Fitting a nanobody to a helical face of a DUF3240 protein

This site poses a problem of mixed chemistry. On the target, a DUF3240 domain-containing protein from Pseudomonadota, acidic glutamates lie among hydrophobic and aromatic side chains, with an arginine in a neighbouring loop. A binder must cover the nonpolar surface without stranding the charges beside it. All structures and binding effects described here come from computation, not experiment.

Target sequence: MSLVQLILVAPANLEETLAEYLLAHPEWGGAFTLLHVEGRGSREHALTPQEQVRGRVARTQFQVVLEADAASHLLAELKLAFPKRDVAWWLTPVLDFGRLA

Starting nanobody (VHH): QVQLQESGGGLVQPGGSLRLSCAASGTSSGNHIKGWYRQAPGKERELVASISSRGRTDYAESVEGRFTISRDNVKNTLYLQMNSLKPEDTAMYYCRDLKTQSWGQGTQVTVSS

This is the structural model for those sequences.
Amino acid sequence: MSLVQLILVAPANLEETLAEYLLAHPEWGGAFTLLHVEGRGSREHALTPQEQVRGRVARTQFQVVLEADAASHLLAELKLAFPKRDVAWWLTPVLDFGRLA
Amino acid sequence: QVQLQESGGGLVQPGGSLRLSCAASGTSSGNHIKGWYRQAPGKERELVASISSRGRTDYAESVEGRFTISRDNVKNTLYLQMNSLKPEDTAMYYCRDLKTQSWGQGTQVTVSS
Repeated sequence: MSLVQLILVAPANLEETLAEYLLAHPEWGGAFTLLHVEGRGSREHALTPQEQVRGRVARTQFQVVLEADAASHLLAELKLAFPKRDVAWWLTPVLDFGRLA
Repeated sequence: QVQLQESGGGLVQPGGSLRLSCAASGTSSGNHIKGWYRQAPGKERELVASISSRGRTDYAESVEGRFTISRDNVKNTLYLQMNSLKPEDTAMYYCRDLKTQSWGQGTQVTVSS
């Protein structure tokens, strides 16, 4: 019924694979934007030695605006495509979305 | 209709090697992002390795340095070279075309000490 923003935060080394997967499935979301970010927190146990020393983790944040039902479908497919990968996700409501063209 | 067919599994001793092949046909024969998955009895399926249409590869931590994913686009075949095999690698191995969502039927790999 409503629009949401799906946020995916993935390890930097998974960026290319996850990006290609999203582009291959435009029917579910397809278009997205990326942010290169640093993570901190209790999930640092899977870090590289350099990341463990610094306490900071390089991550890529994907942002996709889509219908809430489509987001649920995309999440189910991502769980099948990338099982057991360290990808955090959440949804935020979007009041409206459009393009000026 | 079978679009992906795995082969090359078998019984091997720890430290041994195997090369898995996955022949693609139909809509899955294109240069698509593809992956190898495995599932041991009583465990959830996991992504072992993937290869993008540009040839970029990704590996599960448990196999990095030991396994190599590759492809031959002329033969429409995906490969998984598995070296330094351990009993923990025992599983049914599946190939998948991540664009078409097609799965192969699987090939068994058993590493017996």

Numbering runs sequentially along each chain, not by an antibody scheme. At the start, the binder's CDR1 and CDR2 loops meet the target helix bearing Leu14, Glu16, Thr17 and Glu20, while CDR3 reaches target Tyr21, Ala24, His25, Trp28 and Glu77. Framework residues Tyr37 and Leu47 cover target Ala81, Phe82, Pro83 and Arg85. Each mutant is built from and compared with the incumbent, the best design so far.

1. Q: What does Q101N, in the binder's CDR3, do? A: The mutant ranks about the same, so the starting design stays. Gln101 hydrogen-bonds to target Tyr21 and Glu77 and lies against His25 and Trp28. Asparagine has the same amide on a shorter stem and only grazes Tyr21, His25 and Glu77. Losing these bonds costs little, perhaps because water can replace them.

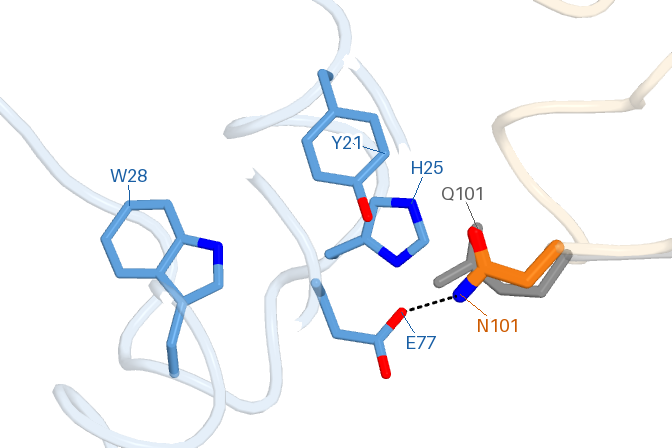
Q101N near target Tyr21, His25, Trp28 and Glu77, with the old side chain gray, the new one orange and target residues blue. In every panel, a dashed line is a polar contact in that particular model; some don't hold up in repeat predictions, and the text doesn't count them.

2. Q: How does I33L, in CDR1, compare? A: Predicted affinity is higher, and this mutant becomes the incumbent. Ile33 rests on target Thr17 and Glu20; leucine keeps those contacts and adds Tyr21. Moving the branch one carbon farther from the backbone probably lets the same hydrophobic volume reach the aromatic ring. The gain comes even though binder Leu47 loses its backbone hydrogen bond to target Arg85.

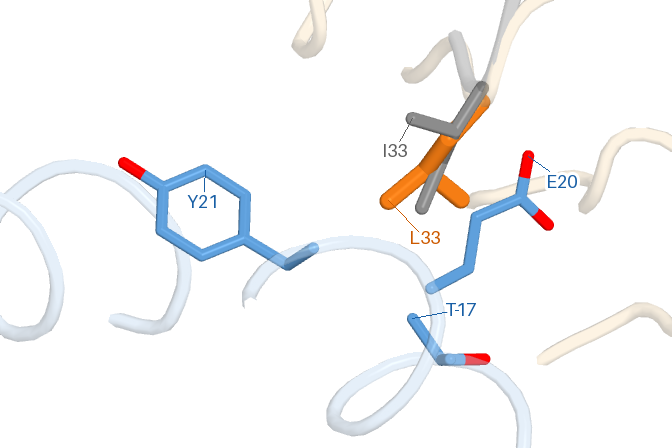
I33L beside target Thr17, Glu20 and Tyr21.

3. Q: What happens with L33E at the same position? A: The mutant ranks far worse, and Leu33 stays. The complex can no longer be modelled with confidence, so the new contacts are unknown. A likely cause is that a carboxylate replaces the nonpolar contact with target Thr17 and Tyr21 and sits beside the like charge of Glu20.

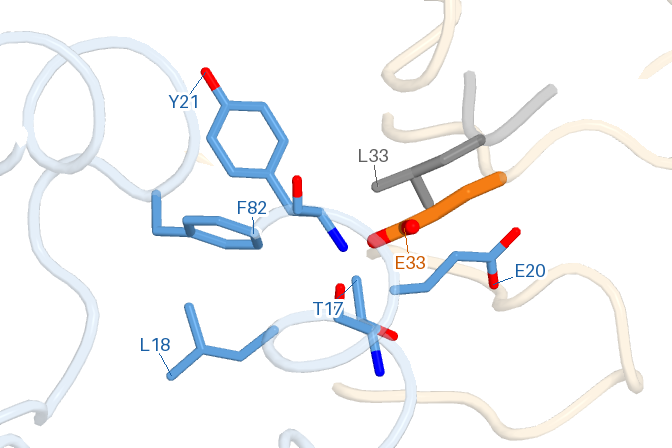
L33E among target Thr17, Leu18, Glu20, Tyr21 and Phe82.

4. Q: And L33Y? A: It comes out far behind in the prediction, again with no trustworthy binding geometry. Tyrosine offers plenty of nonpolar surface, but its rigid ring may be too large for the space leucine fills against target Thr17, Glu20 and Tyr21. Shape seems to matter here as well as hydrophobicity.

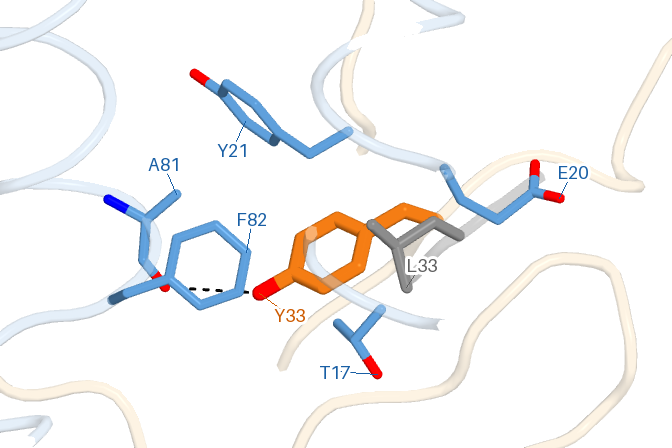
L33Y with target Thr17, Glu20, Tyr21, Ala81 and Phe82.

5. Q: How does Q101Y fare in CDR3? A: It is predicted to impair binding, so Gln101 remains. Tyrosine still lies against target His25, but trades glutamine's hydrogen bonds with Tyr21 and Glu77 for bonds with His25, Glu27 and Trp28. Since asparagine gives up the original bonds harmlessly, the cost more plausibly comes from accommodating the ring.

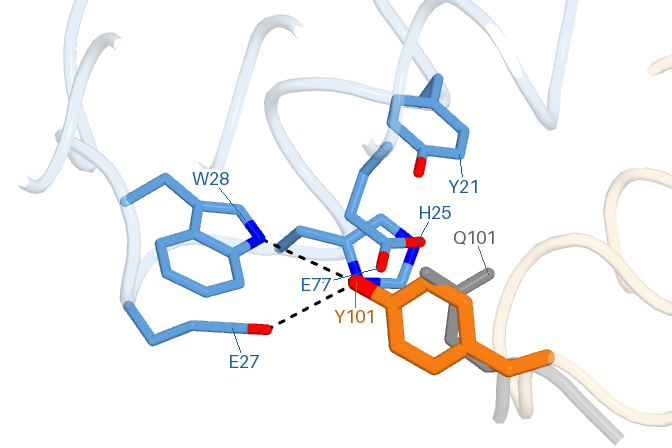
Q101Y near target Tyr21, His25, Glu27, Trp28 and Glu77.

6. Q: What follows from R96V and K99S together, both in CDR3? A: Predicted affinity is much lower, and the pair is dropped. In the incumbent, Arg96 only brushes target Glu77, Leu80 and Ala81, while Lys99 leans on Ala24; the mutant has no reliable placement. Removing both positive charges may reduce attraction to this acidic face, but neither mutation can be blamed individually.

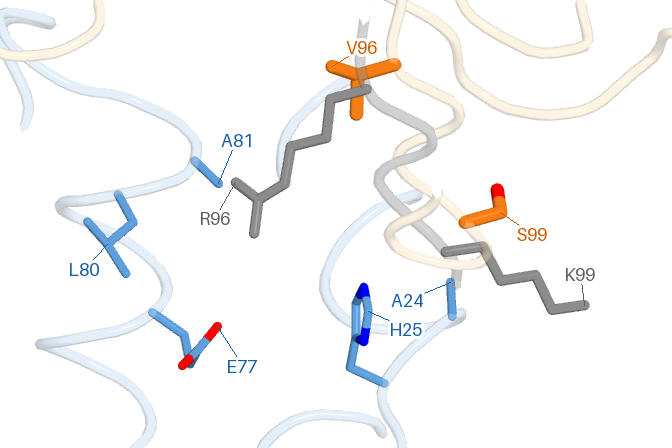
R96V and K99S with target Ala24, His25, Glu77, Leu80 and Ala81.

7. Q: What does R96F do by itself? A: This mutant ranks far worse and yields no dependable model of the complex. Arginine's slight contacts do not explain so large an effect. Its charge may complement target Glu77, or it may support the shape of CDR3. Either idea also fits the previous mutant, and Arg96 is retained.

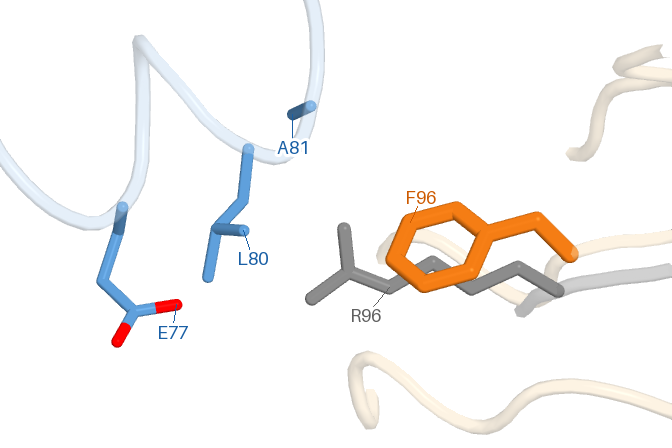
R96F near target Glu77, Leu80 and Ala81.

8. Q: Turning to CDR2, what is the effect of S53R? A: The mutant comes out behind in the prediction, leaving Ser53 in place. Serine hydrogen-bonds to target Glu20 through both backbone and hydroxyl. Arginine keeps only the backbone bond and forms no salt bridge, while binder Leu47 loses contact with target Pro83. A short, well-placed donor appears to suit this carboxylate better than a long cation.

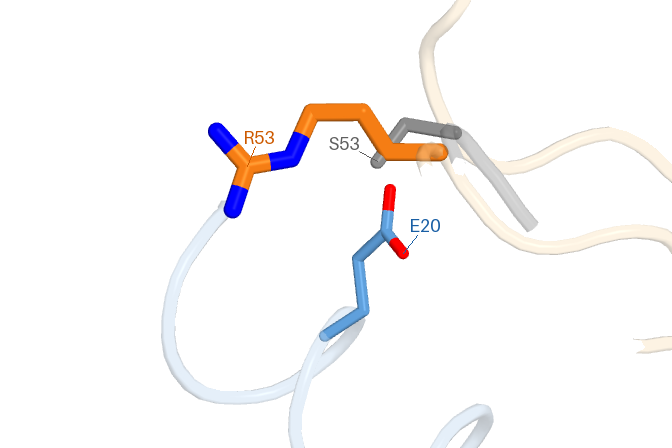
S53R beside target Glu20.

9. Q: How do S52N and R56W, both in CDR2, perform together? A: Predicted affinity is lower, and neither is kept. Ser52 packs and hydrogen-bonds with target Glu16, whereas asparagine hardly meets Glu16, Thr17 or Glu20. Trp56 preserves arginine's contact with Glu16 and its bond to the backbone of target Asn13. The visible loss is at position 52, though tryptophan's bulk or lack of charge could contribute.

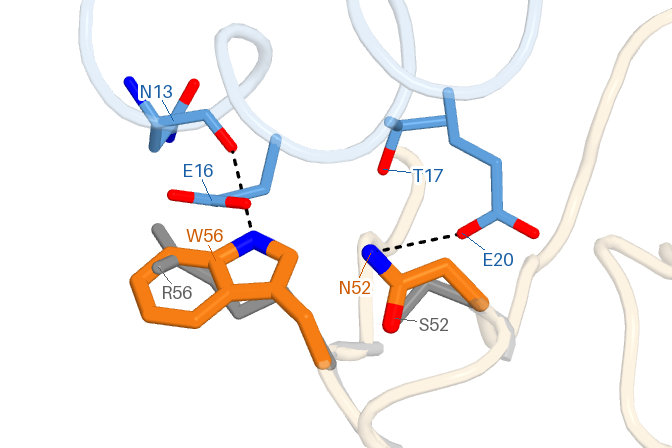
S52N and R56W with target Asn13, Glu16, Thr17 and Glu20.

10. Q: What does D58E, in CDR2, change? A: The ranking is essentially unchanged, and Asp58 stays. The longer glutamate still touches target Leu14 but loses aspartate's salt bridge to Arg85. Meanwhile, binder Leu47 regains its backbone bond to Arg85 and slips off Pro83. Either these changes offset each other or the salt bridge contributes little.

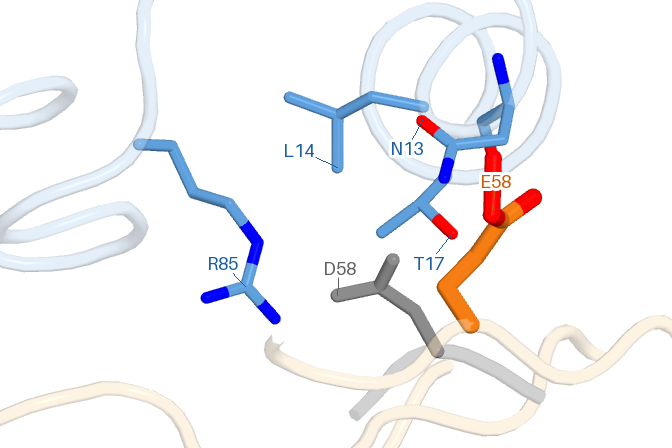
D58E near target Asn13, Leu14, Thr17 and Arg85.

11. Q: What about S53A combined with D58N? A: The pair ranks worse and is set aside. Alanine keeps the backbone bond to target Glu20 but lacks serine's hydroxyl. Asn58 exchanges the Leu14 contact and Arg85 salt bridge for hydrogen bonds to target Arg85 and the Asn13 backbone. The missing hydroxyl echoes S53R, but neutralizing position 58 may also matter.

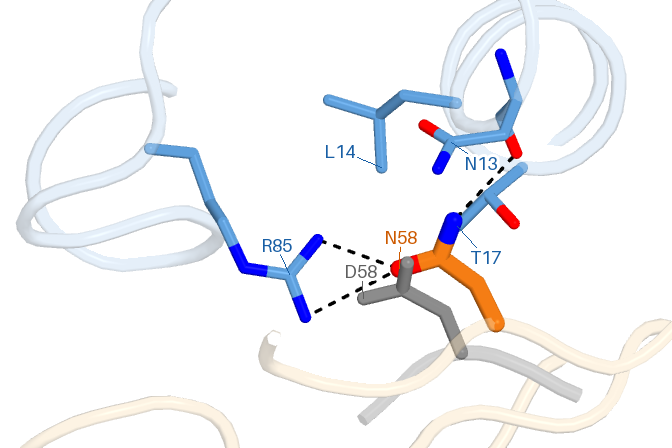
D58N with target Asn13, Leu14, Thr17 and Arg85.

12. Q: How does K99H, in CDR3, compare? A: Predicted affinity hardly moves, so Lys99 remains. Histidine keeps lysine's contact with target Ala24 and also packs and hydrogen-bonds with Glu20, while binder Leu47 recovers its bond to target Arg85. The added contacts bring no clear benefit, possibly because they only repay the loss of a full positive charge.

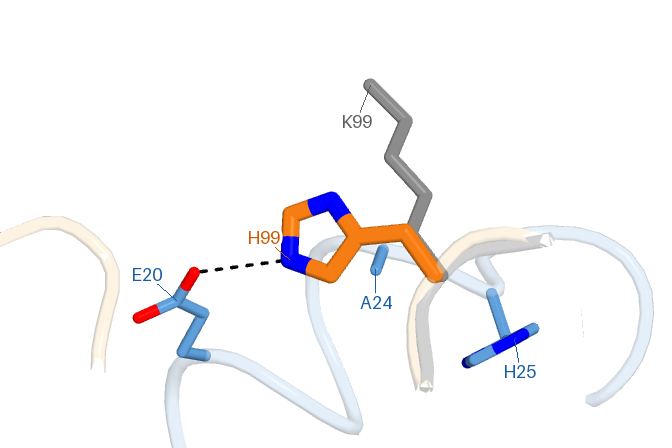
K99H near target Glu20, Ala24 and His25.

13. Q: What results from R56Y, in CDR2? A: The mutant comes out level in the prediction and is not adopted. Tyrosine lies against target Glu16 as arginine does, but lacks the bond to the Asn13 backbone. Binder Ser52 loses its bond to Glu16, and Leu47 regains its bond to target Arg85. Position 56 apparently tolerates a neutral ring.

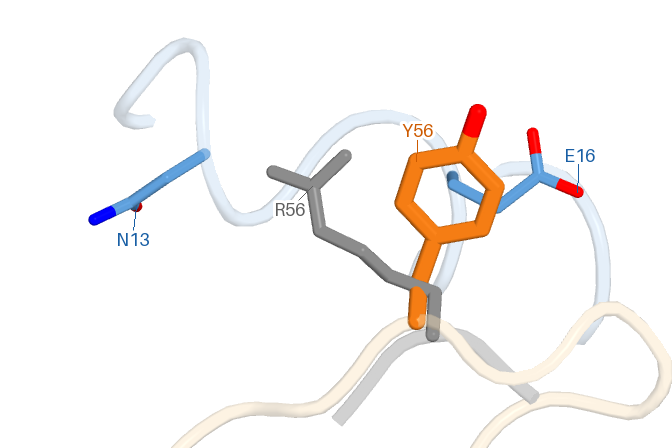
R56Y beside target Asn13 and Glu16.

14. Q: What do S52T and R56K do together in CDR2? A: They are predicted to improve binding, and both enter the incumbent. Threonine keeps serine's packing and hydrogen bond with target Glu16 and adds contact with Thr17, plausibly through its methyl group. Lysine stays against Glu16 but gives up the Asn13 bond. Binder Leu47 regains its bond to target Arg85, as it also does in mutants that gain nothing. Threonine's fit is an appealing explanation, but neither mutation is tested alone.

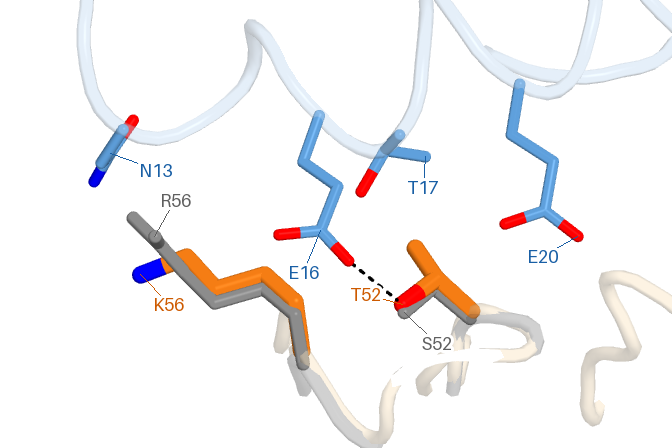
S52T and R56K with target Asn13, Glu16, Thr17 and Glu20.

15. Q: How does L33V in CDR1 fare with L98I in CDR3? A: Predicted affinity falls sharply, and both leucines stay. In the incumbent, both touch target Tyr21. Leu33 also covers Thr17 and Glu20, and Leu98 covers Ala81 and Phe82; their backbones hydrogen-bond to Glu20 and His25, respectively. The mutant's position on the target is uncertain. Side chains that branch next to the backbone may fill this patch poorly, though each mutation's share is unknown.

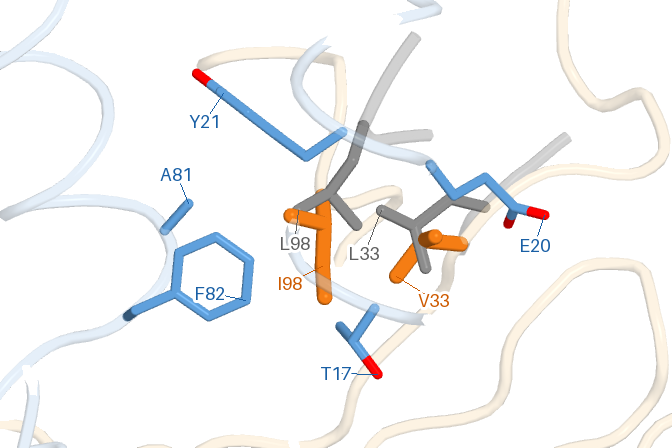
L33V and L98I among target Thr17, Glu20, Tyr21, Ala81 and Phe82.

16. Q: What is the effect of L33A with D58N? A: The mutant ranks far worse, so the incumbent stands. Alanine gives up leucine's packing and backbone bond and merely skims target Glu20. Asn58 lacks the salt bridge, with only faint contact to target Leu14, Thr17 and Arg85. Binder Leu98 also parts from target Phe82, and Gln101 loses its bond to Glu77. A gap at position 33 could loosen the whole interface, although D58N may share responsibility.

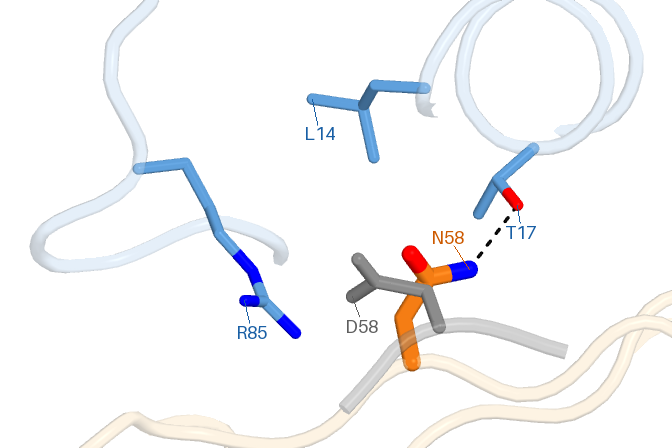
D58N near target Leu14, Thr17 and Arg85.

The best design overall is mutant 14, carrying I33L, S52T and R56K. It ranks far better than the start, and its interface is predicted with confidence.

Final sequence: QVQLQESGGGLVQPGGSLRLSCAASGTSSGNHLKGWYRQAPGKERELVASITSRGKTDYAESVEGRFTISRDNVKNTLYLQMNSLKPEDTAMYYCRDLKTQSWGQGTQVTVSS

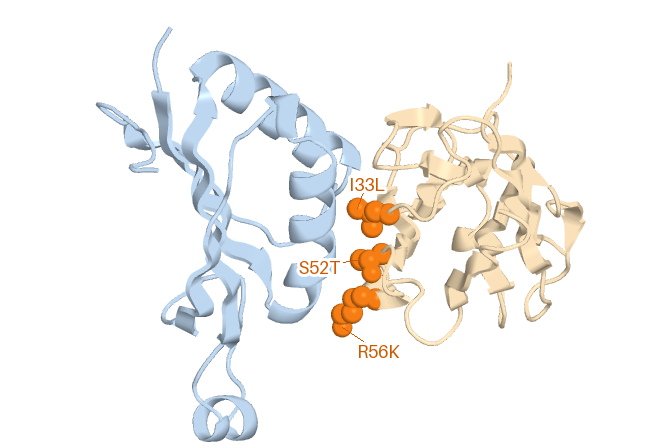
The whole final complex, with the target pale blue, the binder pale orange and side chains that differ from the start as orange spheres.

Against this target, the predictions favor a closely fitted aliphatic centre: binder Leu33 and Leu98 around target Tyr21, with framework Tyr37 and Leu47, never varied here, covering Ala81 and Phe82. They favor small hydroxyl side chains at the acidic helix, with Thr52 facing target Glu16 and Ser53 facing Glu20. Arg96 is worth keeping despite its sparse contacts.

There is more predicted latitude at binder position 56 (arginine, tyrosine, or lysine alongside Thr52), position 58 (either acid), position 99 (lysine or histidine) and position 101 (either amide). The predictions argue against glutamate or tyrosine at 33, arginine at 53, phenylalanine at 96 and tyrosine at 101. Shrinking residue 33, or placing asparagine at 52 or 58, also looks unfavorable, though that evidence comes only from paired mutations.